Student: What is the target?

Tutor: An outer membrane beta-barrel protein from a Gemmatimonadales bacterium, possibly just one domain of it. The site spans several strands and neighbouring loops, mixing hydrophobic side chains with acidic ones.

Student: Here are the sequences.

Target: MSLRLMASAWLLAAFALSQPATAQTPTLRGPWLGAGLGTASASVNCELCVGDRNGGLSGYLTGGIALSPNVRAGAEVMGWFDSTDEVRQRLLLYGASLYWTPAPASRWYLKTGLGLLNYRADDTADADDDPLGASAAALQLGGGYEFGASSRLWVTPFANLVVSTSGNLTSGNTIVTDASFSLMQLGVGVRWR

Starting minibinder, 63 residues: EPPPKKVGIRDFLRIFFKFHRDVREGIGWHHIDELLKGYSEEERNRIYALMLRDYQREEVDRQ

In silico complex, binder last:
Amino acid sequence: MSLRLMASAWLLAAFALSQPATAQTPTLRGPWLGAGLGTASASVNCELCVGDRNGGLSGYLTGGIALSPNVRAGAEVMGWFDSTDEVRQRLLLYGASLYWTPAPASRWYLKTGLGLLNYRADDTADADDDPLGASAAALQLGGGYEFGASSRLWVTPFANLVVSTSGNLTSGNTIVTDASFSLMQLGVGVRWR
Amino acid sequence: EPPPKKVGIRDFLRIFFKFHRDVREGIGWHHIDELLKGYSEEERNRIYALMLRDYQREEVDRQ
């Protein structure tokens, strides 16, 4: 048994034991799921292209744990999709986020997160063409307002911003450098508990 | 007349995929100038260098 495995298990056990014994309040702690749908404006910059903005369909799926009345943590997959007769593009973000509600009575939250952004472009005219792809680290900031629809369901208008580090667009042996991505997302989602 | 400038990502992708289709179908390099009308001379030279490198490697792999 490696020391890292033992240290990780010990840290997880210490975290679990530090949880308050107030689990009788069923709406404030425990697992949660979310999904959202809307639109986003993406910018793809590279050494051979300008970062013009392209609109597209966008959304997210999230799941996580409420850690306190004010803080949620979760994992997320966010997508943006753009399709024309000639090319298809997509951005997928795989990340982890913290959601903070400053006051217990407030329905607002602020969101910050980190993740991996994966870009892919395909030739719409010929499925046999190799896709062009990139990956980069990304930072997410966002927020929303949560309207209670029931004791277990909230409707959430939201806005998110994603920015990435630089990476390379690659396809086979072709490399286009200085690729970077941003995404401005708006929509409405639901969170279920 | 405005100066030449880089194209956006959609146009870049269209050019990139069109080039690979043309090479695969045996259409020669003669058509590449039409694909690159939106690029400056420096950018065209960069694209030519990228495309030539890929073409040469594909021919070696076939041998």
């Amino acid at each position: 048994m490696s020391l890292r495995l033992m240290a990780s298990a010990w840290l997880l056990a210490a975290f679990a034991l530090s949880q308050p014994a107030t689990a009788q309040t069923p709406t404030l702690r425990g697992p949660w799921l979310g999904a959202g749908l809307g639109t986003a404006s993406a910018s793809v910059n590279c050494e051979l292209c300008v970062g013009d903005r392209n609109g597209g369909l966008s959304g997210y799926l999230t799941g996580g744990i409420a850690l306190s009345p004010n803080v949620r943590a979760g994992a997320e997959v966010m997508g943006w999709f753009d399709s024309t007769d000639e090319v298809r593009q997509r951005l997928l973000l795989y990340g982890a986020s913290l959601y903070w509600t400053p006051a217990p009575a407030s329905r607002w939250y602020l969101k910050t997160g980190l993740g991996l952004l994966n870009y892919r472009a395909d030739d719409t005219a010929d499925a046999d063409d190799d896709p062009l792809g990139a990956s980069a680290a990304a930072l997410q900031l966002g927020g929303g307002y949560e309207f209670g629809a029931s004791s277990r369901l909230w409707v959430t208008p939201f806005a998110n911003l994603v920015v990435s580090t630089s990476g390379n667009l690659t396809s086979g042996n072709t490399i286009v450098t200085d690729a970077s991505f941003s995404l401005m997302q708006l929509g409405v989602g639901v969170r279920w508990r | 007349e405005p100066p030449p400038k880089k194209v956006g990502i959609r146009d870049f992708l269209r050019i990139f995929f069109k080039f690979h289709r043309d090479v695969r179908e045996g259409i020669g390099w003669h058509h590449i100038d039409e694909l690159l009308k939106g690029y400056s001379e420096e950018e065209r030279n960069r694209i030519y260098a990228l495309m030539l490198r890929d073409y040469q490697r594909e021919e070696v792999d076939r041998q």

How do they meet?

Tutor: Every structure and outcome here is predicted, and none is measured. The binder's helix 1 lies across the strands, while its opening loop and helix 3 meet the target loop around Leu48. Each variant changes the binder and is compared with the template, the best design so far.

Student: In what direction, if any, would G8S/F17Y/L50Q/D54R move binding?

Tutor: It is predicted to stay about put, so the template stands. In helix 1, Tyr17 gives up phenylalanine's contacts with target Val87 and Ala121 but hydrogen-bonds to the Asp130 backbone. In helix 3, Arg54 loses aspartate's hydrogen bond to target Thr174. Gains and losses may cancel.

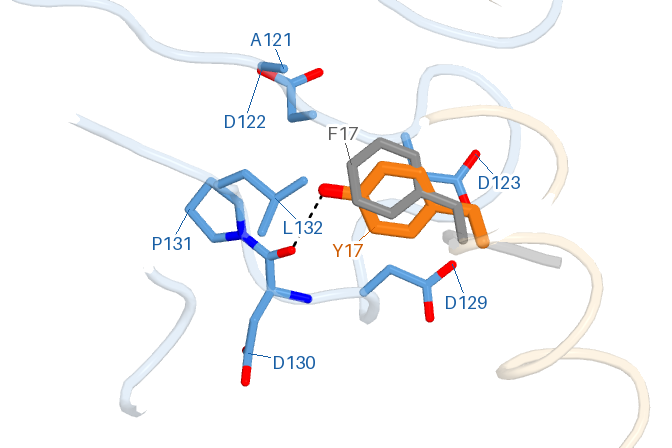
F17Y near target Asp123, Asp129 and Asp130, with the old side chain gray, the new one orange and target residues blue. The close-ups each come from a single predicted structure, whose polar contacts are dashed; the discussion ignores those that don't recur across predictions.

Student: Does F12W/I47W/D54E compromise binding?

Tutor: No, it roughly matches the template in the predictions and isn't kept. Trp12 extends phenylalanine's contacts with target Leu48 and Val176 to Cys46, Cys49, Leu169 and Thr177. Trp47 meets Leu48 as isoleucine does, and Glu54 loses the bond to target Thr174. A wider footprint needn't bring a net gain.

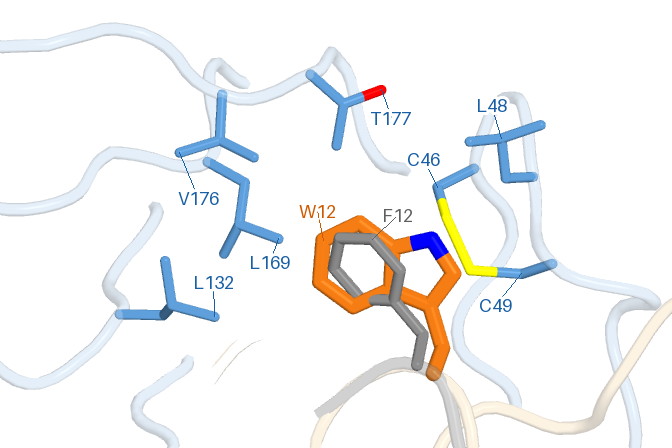
F12W beside target Cys46, Leu48, Cys49 and Val176.

Student: Should I expect F17L/L50F to leave binding intact, or change it?

Tutor: Expect a large change for the worse, with no reliable binding arrangement. Leucine may cover target Val87, Ala121 and Asp123 less well than Phe17's ring. But position 50, only grazing the target, also grows, so the cause is uncertain.

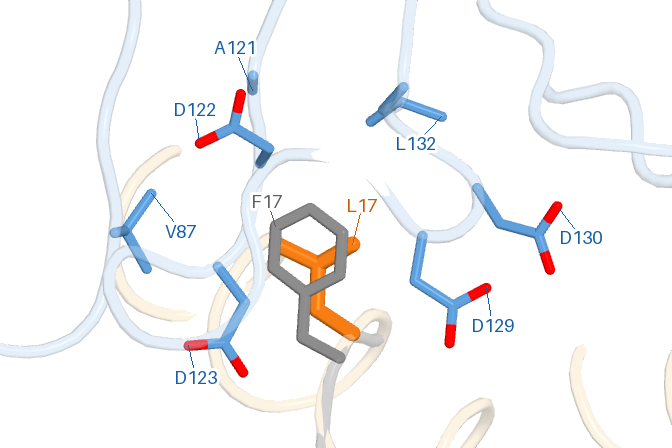
F17L near target Val87, Ala121 and Asp123.

Student: Could K6Y/F17E/H20E boost affinity?

Tutor: No, it likely reduces it sharply, and the model cannot place the binder convincingly. The template's Lys6 lies against target Cys49 and Val50. Glu17 would replace a ring with a negative charge beside target Asp122 and Asp123, so repulsion is plausible, though not isolated.

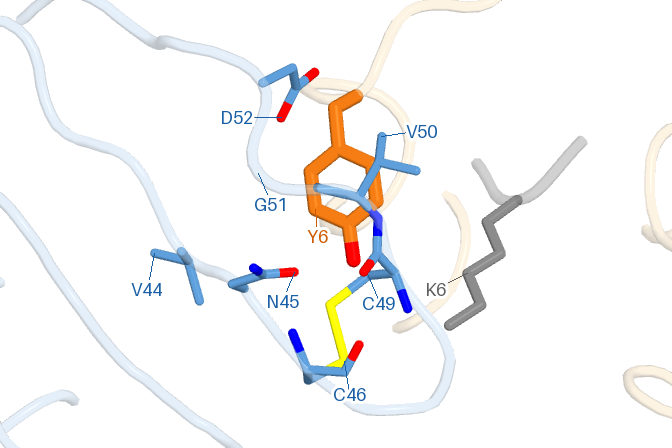
K6Y, laid onto the earlier design's pose, near target Cys46, Cys49 and Val50.

Student: How would binding shift if the binder took on R10T/R14V?

Tutor: It would probably not shift much, and the template stays. Thr10 loses arginine's salt bridge to target Asp82 but hydrogen-bonds to Asn54 and Gln89, perhaps compensating. Val14 touches target Glu86 as arginine does.

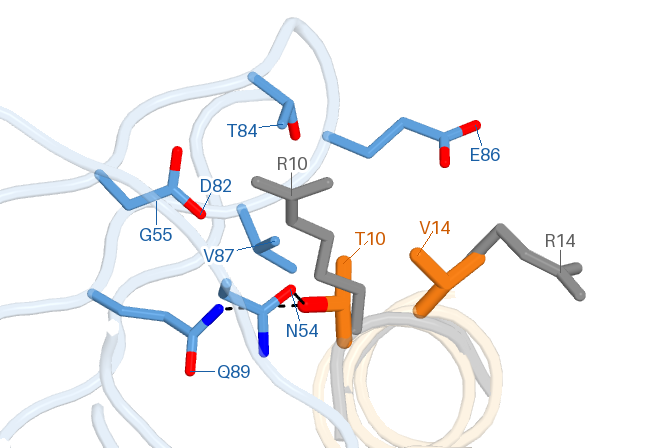
R10T/R14V near target Asn54, Asp82, Glu86 and Gln89.

Student: Which way would F17Y/R53Y/Q56F move binding?

Tutor: Upward, in the predictions, and this becomes the template. Tyr17 hydrogen-bonds to the backbone of target Ala121, Asp130 and Leu132, which phenylalanine cannot do without a hydroxyl. Positions 53 and 56 in helix 3, previously lacking steady contact, now set rings against target Leu48, and Tyr53 bonds to Glu47. F17Y also appears in a level variant, so it can't claim the credit alone.

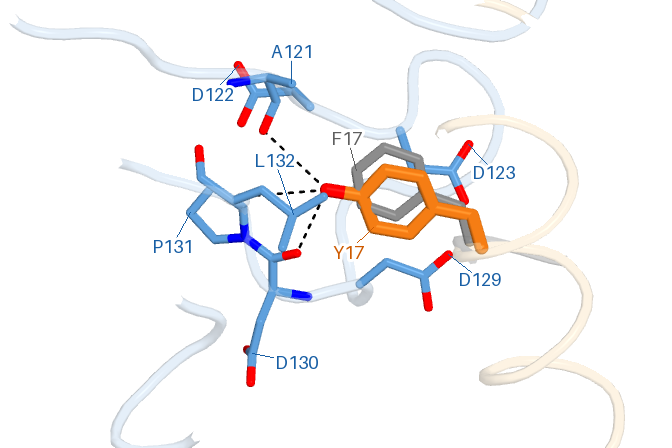
F17Y beside target Ala121, Asp130 and Leu132.

Student: Does F12W/L13W compromise binding?

Tutor: Yes, severely in the model, which finds no dependable complex. Trp12 is tolerated in an earlier variant, so suspicion falls on Trp13. It may be too bulky for leucine's place against target Val87, Gln89 and Ala121.

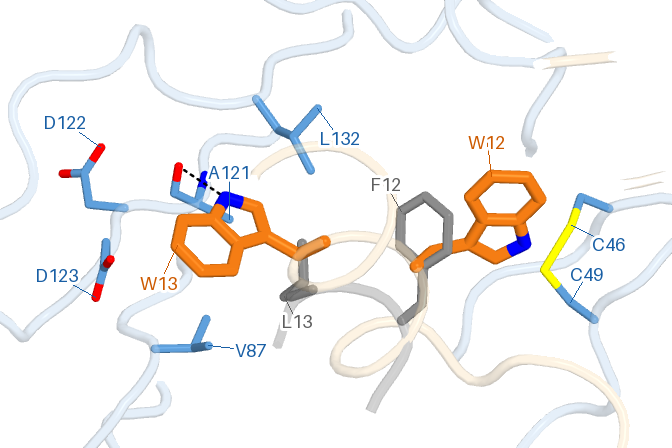
L13W/F12W near target Cys49, Val87, Ala121 and Leu132.

Student: Would H20L/N45Q/A49Y/L52F leave binding intact, or change it?

Tutor: It is expected to change it for the better, and all of these carry forward. In helix 3, Gln45 settles against target Asn173, while Tyr49 and Phe52 meet Ile175 and Tyr49 hydrogen-bonds to Glu47. The smaller originals graze the target at most, so extra reach may help. Leu20 makes no steady contact.

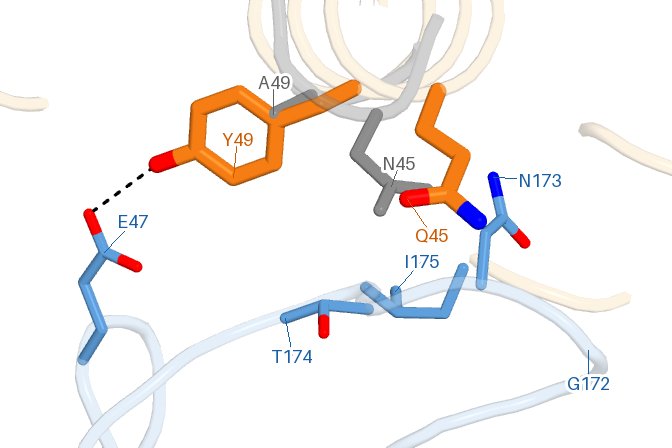
N45Q/A49Y near target Glu47, Asn173 and Ile175.

Student: Could Y17T/Q45H/Y49E/F52E strengthen binding?

Tutor: No, it likely weakens it greatly, leaving no trustworthy placement. Thr17 is probably too short for tyrosine's backbone bonds. The glutamates replace rings that cover target Ile175, and Glu49 could repel target Glu47. Any of these might contribute.

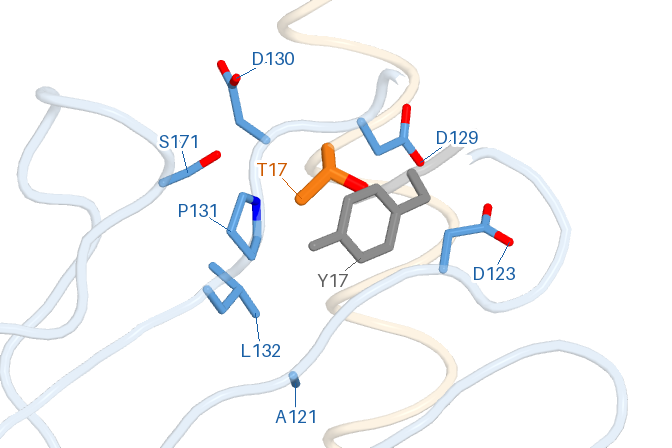
Y17T near target Ala121, Asp130 and Leu132.

Student: How would binding shift with R10W/F52L?

Tutor: It would likely weaken drastically, with no convincing fit. Trp10 cannot make arginine's salt bridge to target Asp82, but neither can the tolerated threonine, so bulk is the likelier problem. Leu52 also removes a ring from target Ile175.

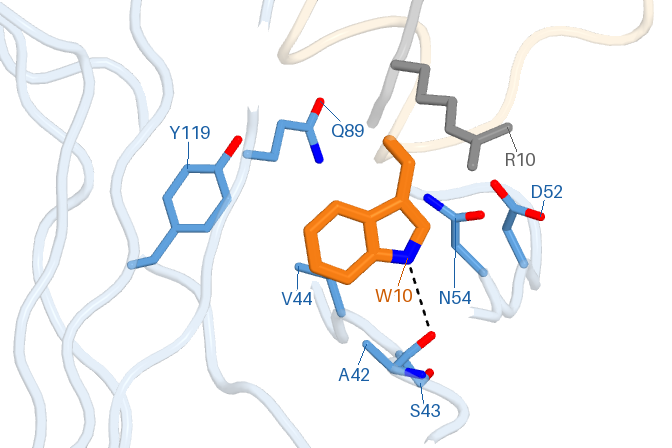
R10W near target Val44, Asn54 and Gln89.

Student: In what direction would F12H/R24K move binding?

Tutor: Steeply downward, by prediction, with the binder's position unresolved. Polar histidine may suit target Leu48, Cys49 and Val176 poorly compared with Phe12. Lys24 keeps the charge with which arginine pairs with target Asp126 and Asp129, so it seems the milder change.

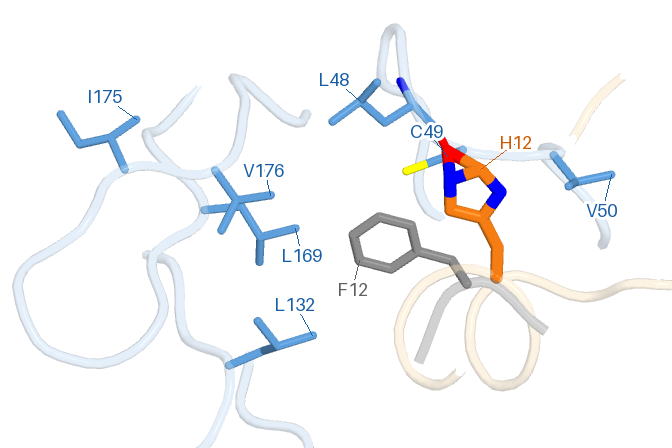
F12H near target Leu48, Cys49 and Val176.

Student: Does Y17F/Y53R/F56Q compromise binding?

Tutor: Yes, it is predicted to, though the complex still forms. Phe17 regains target Val87 but loses the backbone hydrogen bonds. Arg53 forms a salt bridge with target Glu47, yet both it and Gln56 leave Leu48. Reversing these earlier changes supports their value as a group.

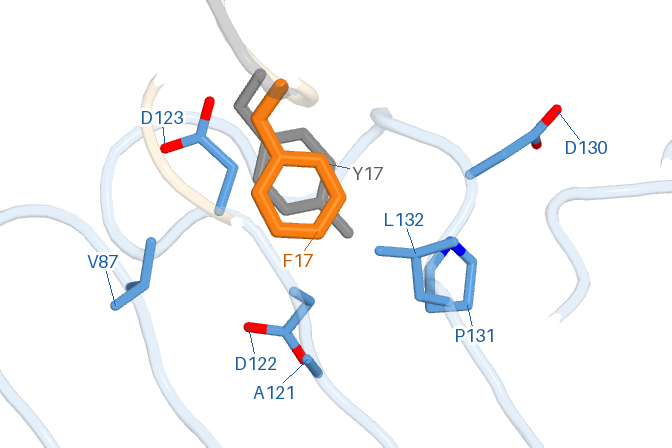
Y17F beside target Val87, Ala121, Asp130 and Leu132.

Student: Should I expect L13I/L50Q to leave binding intact?

Tutor: Expect a change for the better, and a new template. Ile13 keeps leucine's contacts with target Val87, Gln89 and Ala121 and adds Leu132, suggesting that its branching suits this spot. Position 50 has no steady contact before or after, though an indirect effect remains possible.

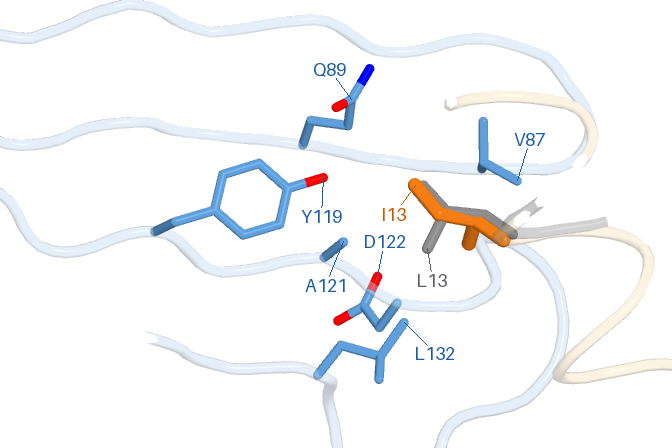
L13I among target Val87, Gln89, Ala121 and Leu132.

Student: Could K6M/I13Y/L20D/R21K boost affinity?

Tutor: No, it likely reduces it. Met6 keeps lysine's contacts. Tyr13 leaves target Gln89 and bonds to Asp123 and Asp129, while the binder's Tyr17 loses touch with target Asp122, perhaps through crowding. Asp20 drops leucine's contact with target Asp129, and Lys21 loses arginine's salt bridge to Asp123. That acidic loop may resist another negative charge.

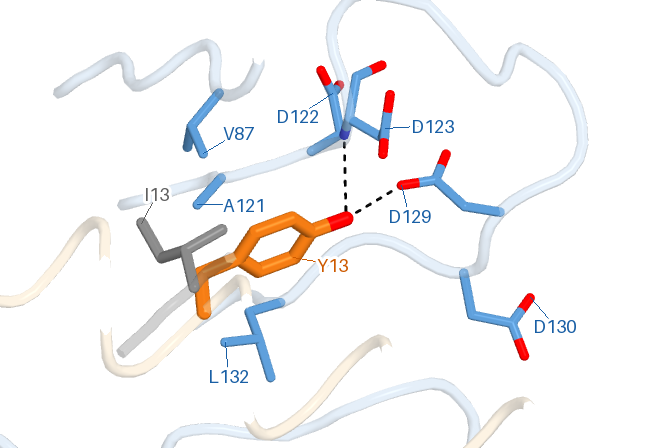
I13Y near target Val87, Asp123, Asp129 and Leu132.

Student: How would binding shift under G8K/I13M/F16Y/Y49V?

Tutor: It would likely weaken. Lys8, in the opening loop, reaches target Asp52, but Met13 loses Gln89 and Tyr16 trades Ser171 and Val176 for Ile175. Val49 cannot keep tyrosine's hydrogen bond to target Glu47. The losses may add up.

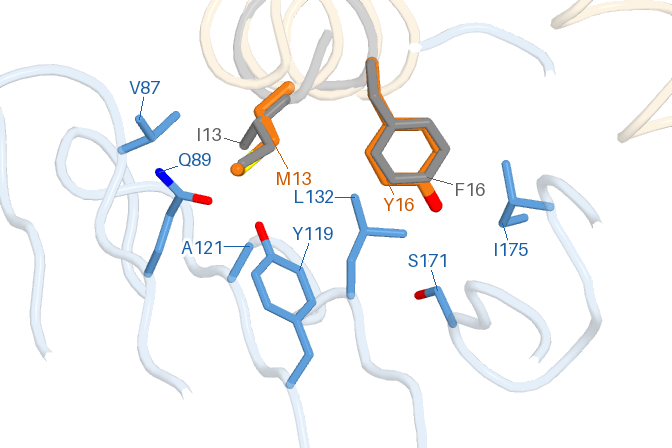
I13M/F16Y near target Gln89, Leu132, Ser171 and Ile175.

Student: Which way would G8V/R10M/F12V/F16W move binding?

Tutor: Far downward in the model, with no credible docking. Val12 probably underfills phenylalanine's place against target Cys46, Leu48, Cys49 and Val176, while Trp16 may crowd Leu132. Met10 also removes the charge facing target Asp82. These effects can't be separated.

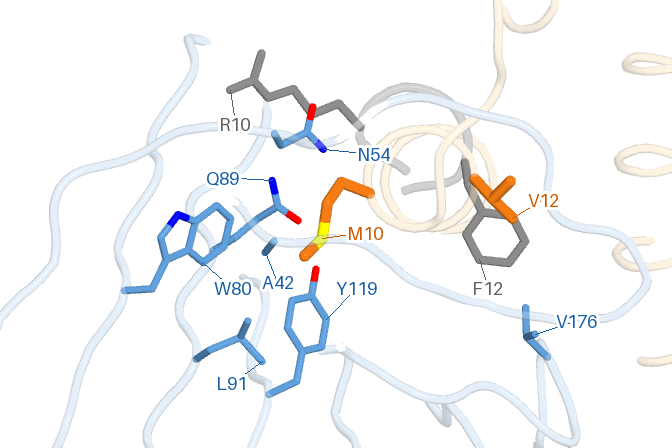
R10M/F12V near target Asn54, Gln89 and Val176.

Student: Does R14K/R24K compromise binding?

Tutor: No, predicted binding about matches the template, which stays. Lys14 gains a salt bridge with target Glu86, while Lys24 loses arginine's bridges to Asp126 and Asp129, possibly an even trade. This also points to His12 as the likelier problem in F12H/R24K.

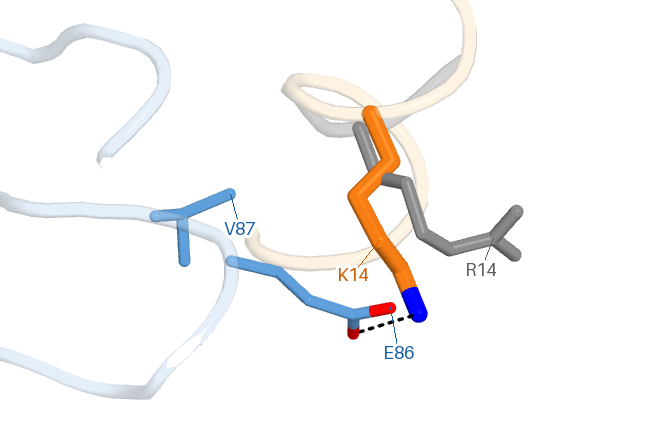
R14K beside target Glu86 and Val87.

Student: Which design is best overall?

Tutor: The one carrying L13I/F17Y/H20L/N45Q/A49Y/L50Q/L52F/R53Y/Q56F. It is predicted to bind far better than the start, with a confidently modelled interface.

Final binder: EPPPKKVGIRDFIRIFYKFLRDVREGIGWHHIDELLKGYSEEERQRIYYQMFYDYFREEVDRQ

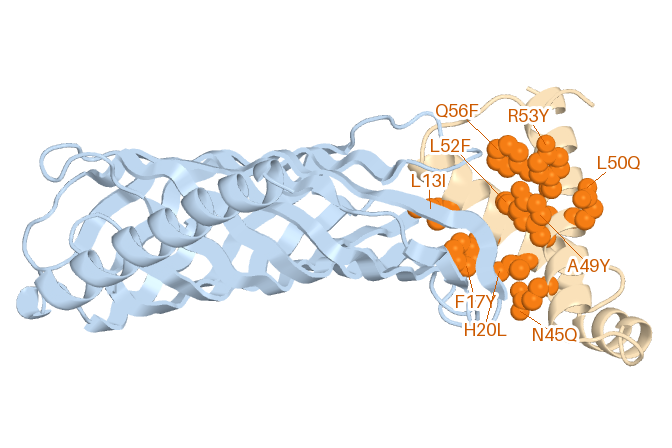
The final complex, with the target pale blue, the binder pale orange and side chains that differ from the start as orange spheres.

Student: So what does this target want from a binder?

Tutor: The predictions favor a hydrophobic face on helix 1: a large aromatic at 12 against target Leu48 and Cys49, isoleucine at 13 between Val87 and Leu132, and phenylalanine at 16 by Val176. Tyrosine at 17 adds bonds to the backbone of target Asp130 and Leu132. Arginines at 10, 21 and 24 meet target aspartates, although 10 and 24 tolerate some replacements.

On helix 3, they favor Gln45 by target Asn173, Tyr49 bonding to Glu47, and rings at 52, 53 and 56 covering Val176 and Leu48.

They disfavor variants with tryptophan at 10, 13 or 16, valine or histidine at 12, no ring at 17, or new negative charges near the target's acidic loops. Since changes come in groups, each single preference remains an inference.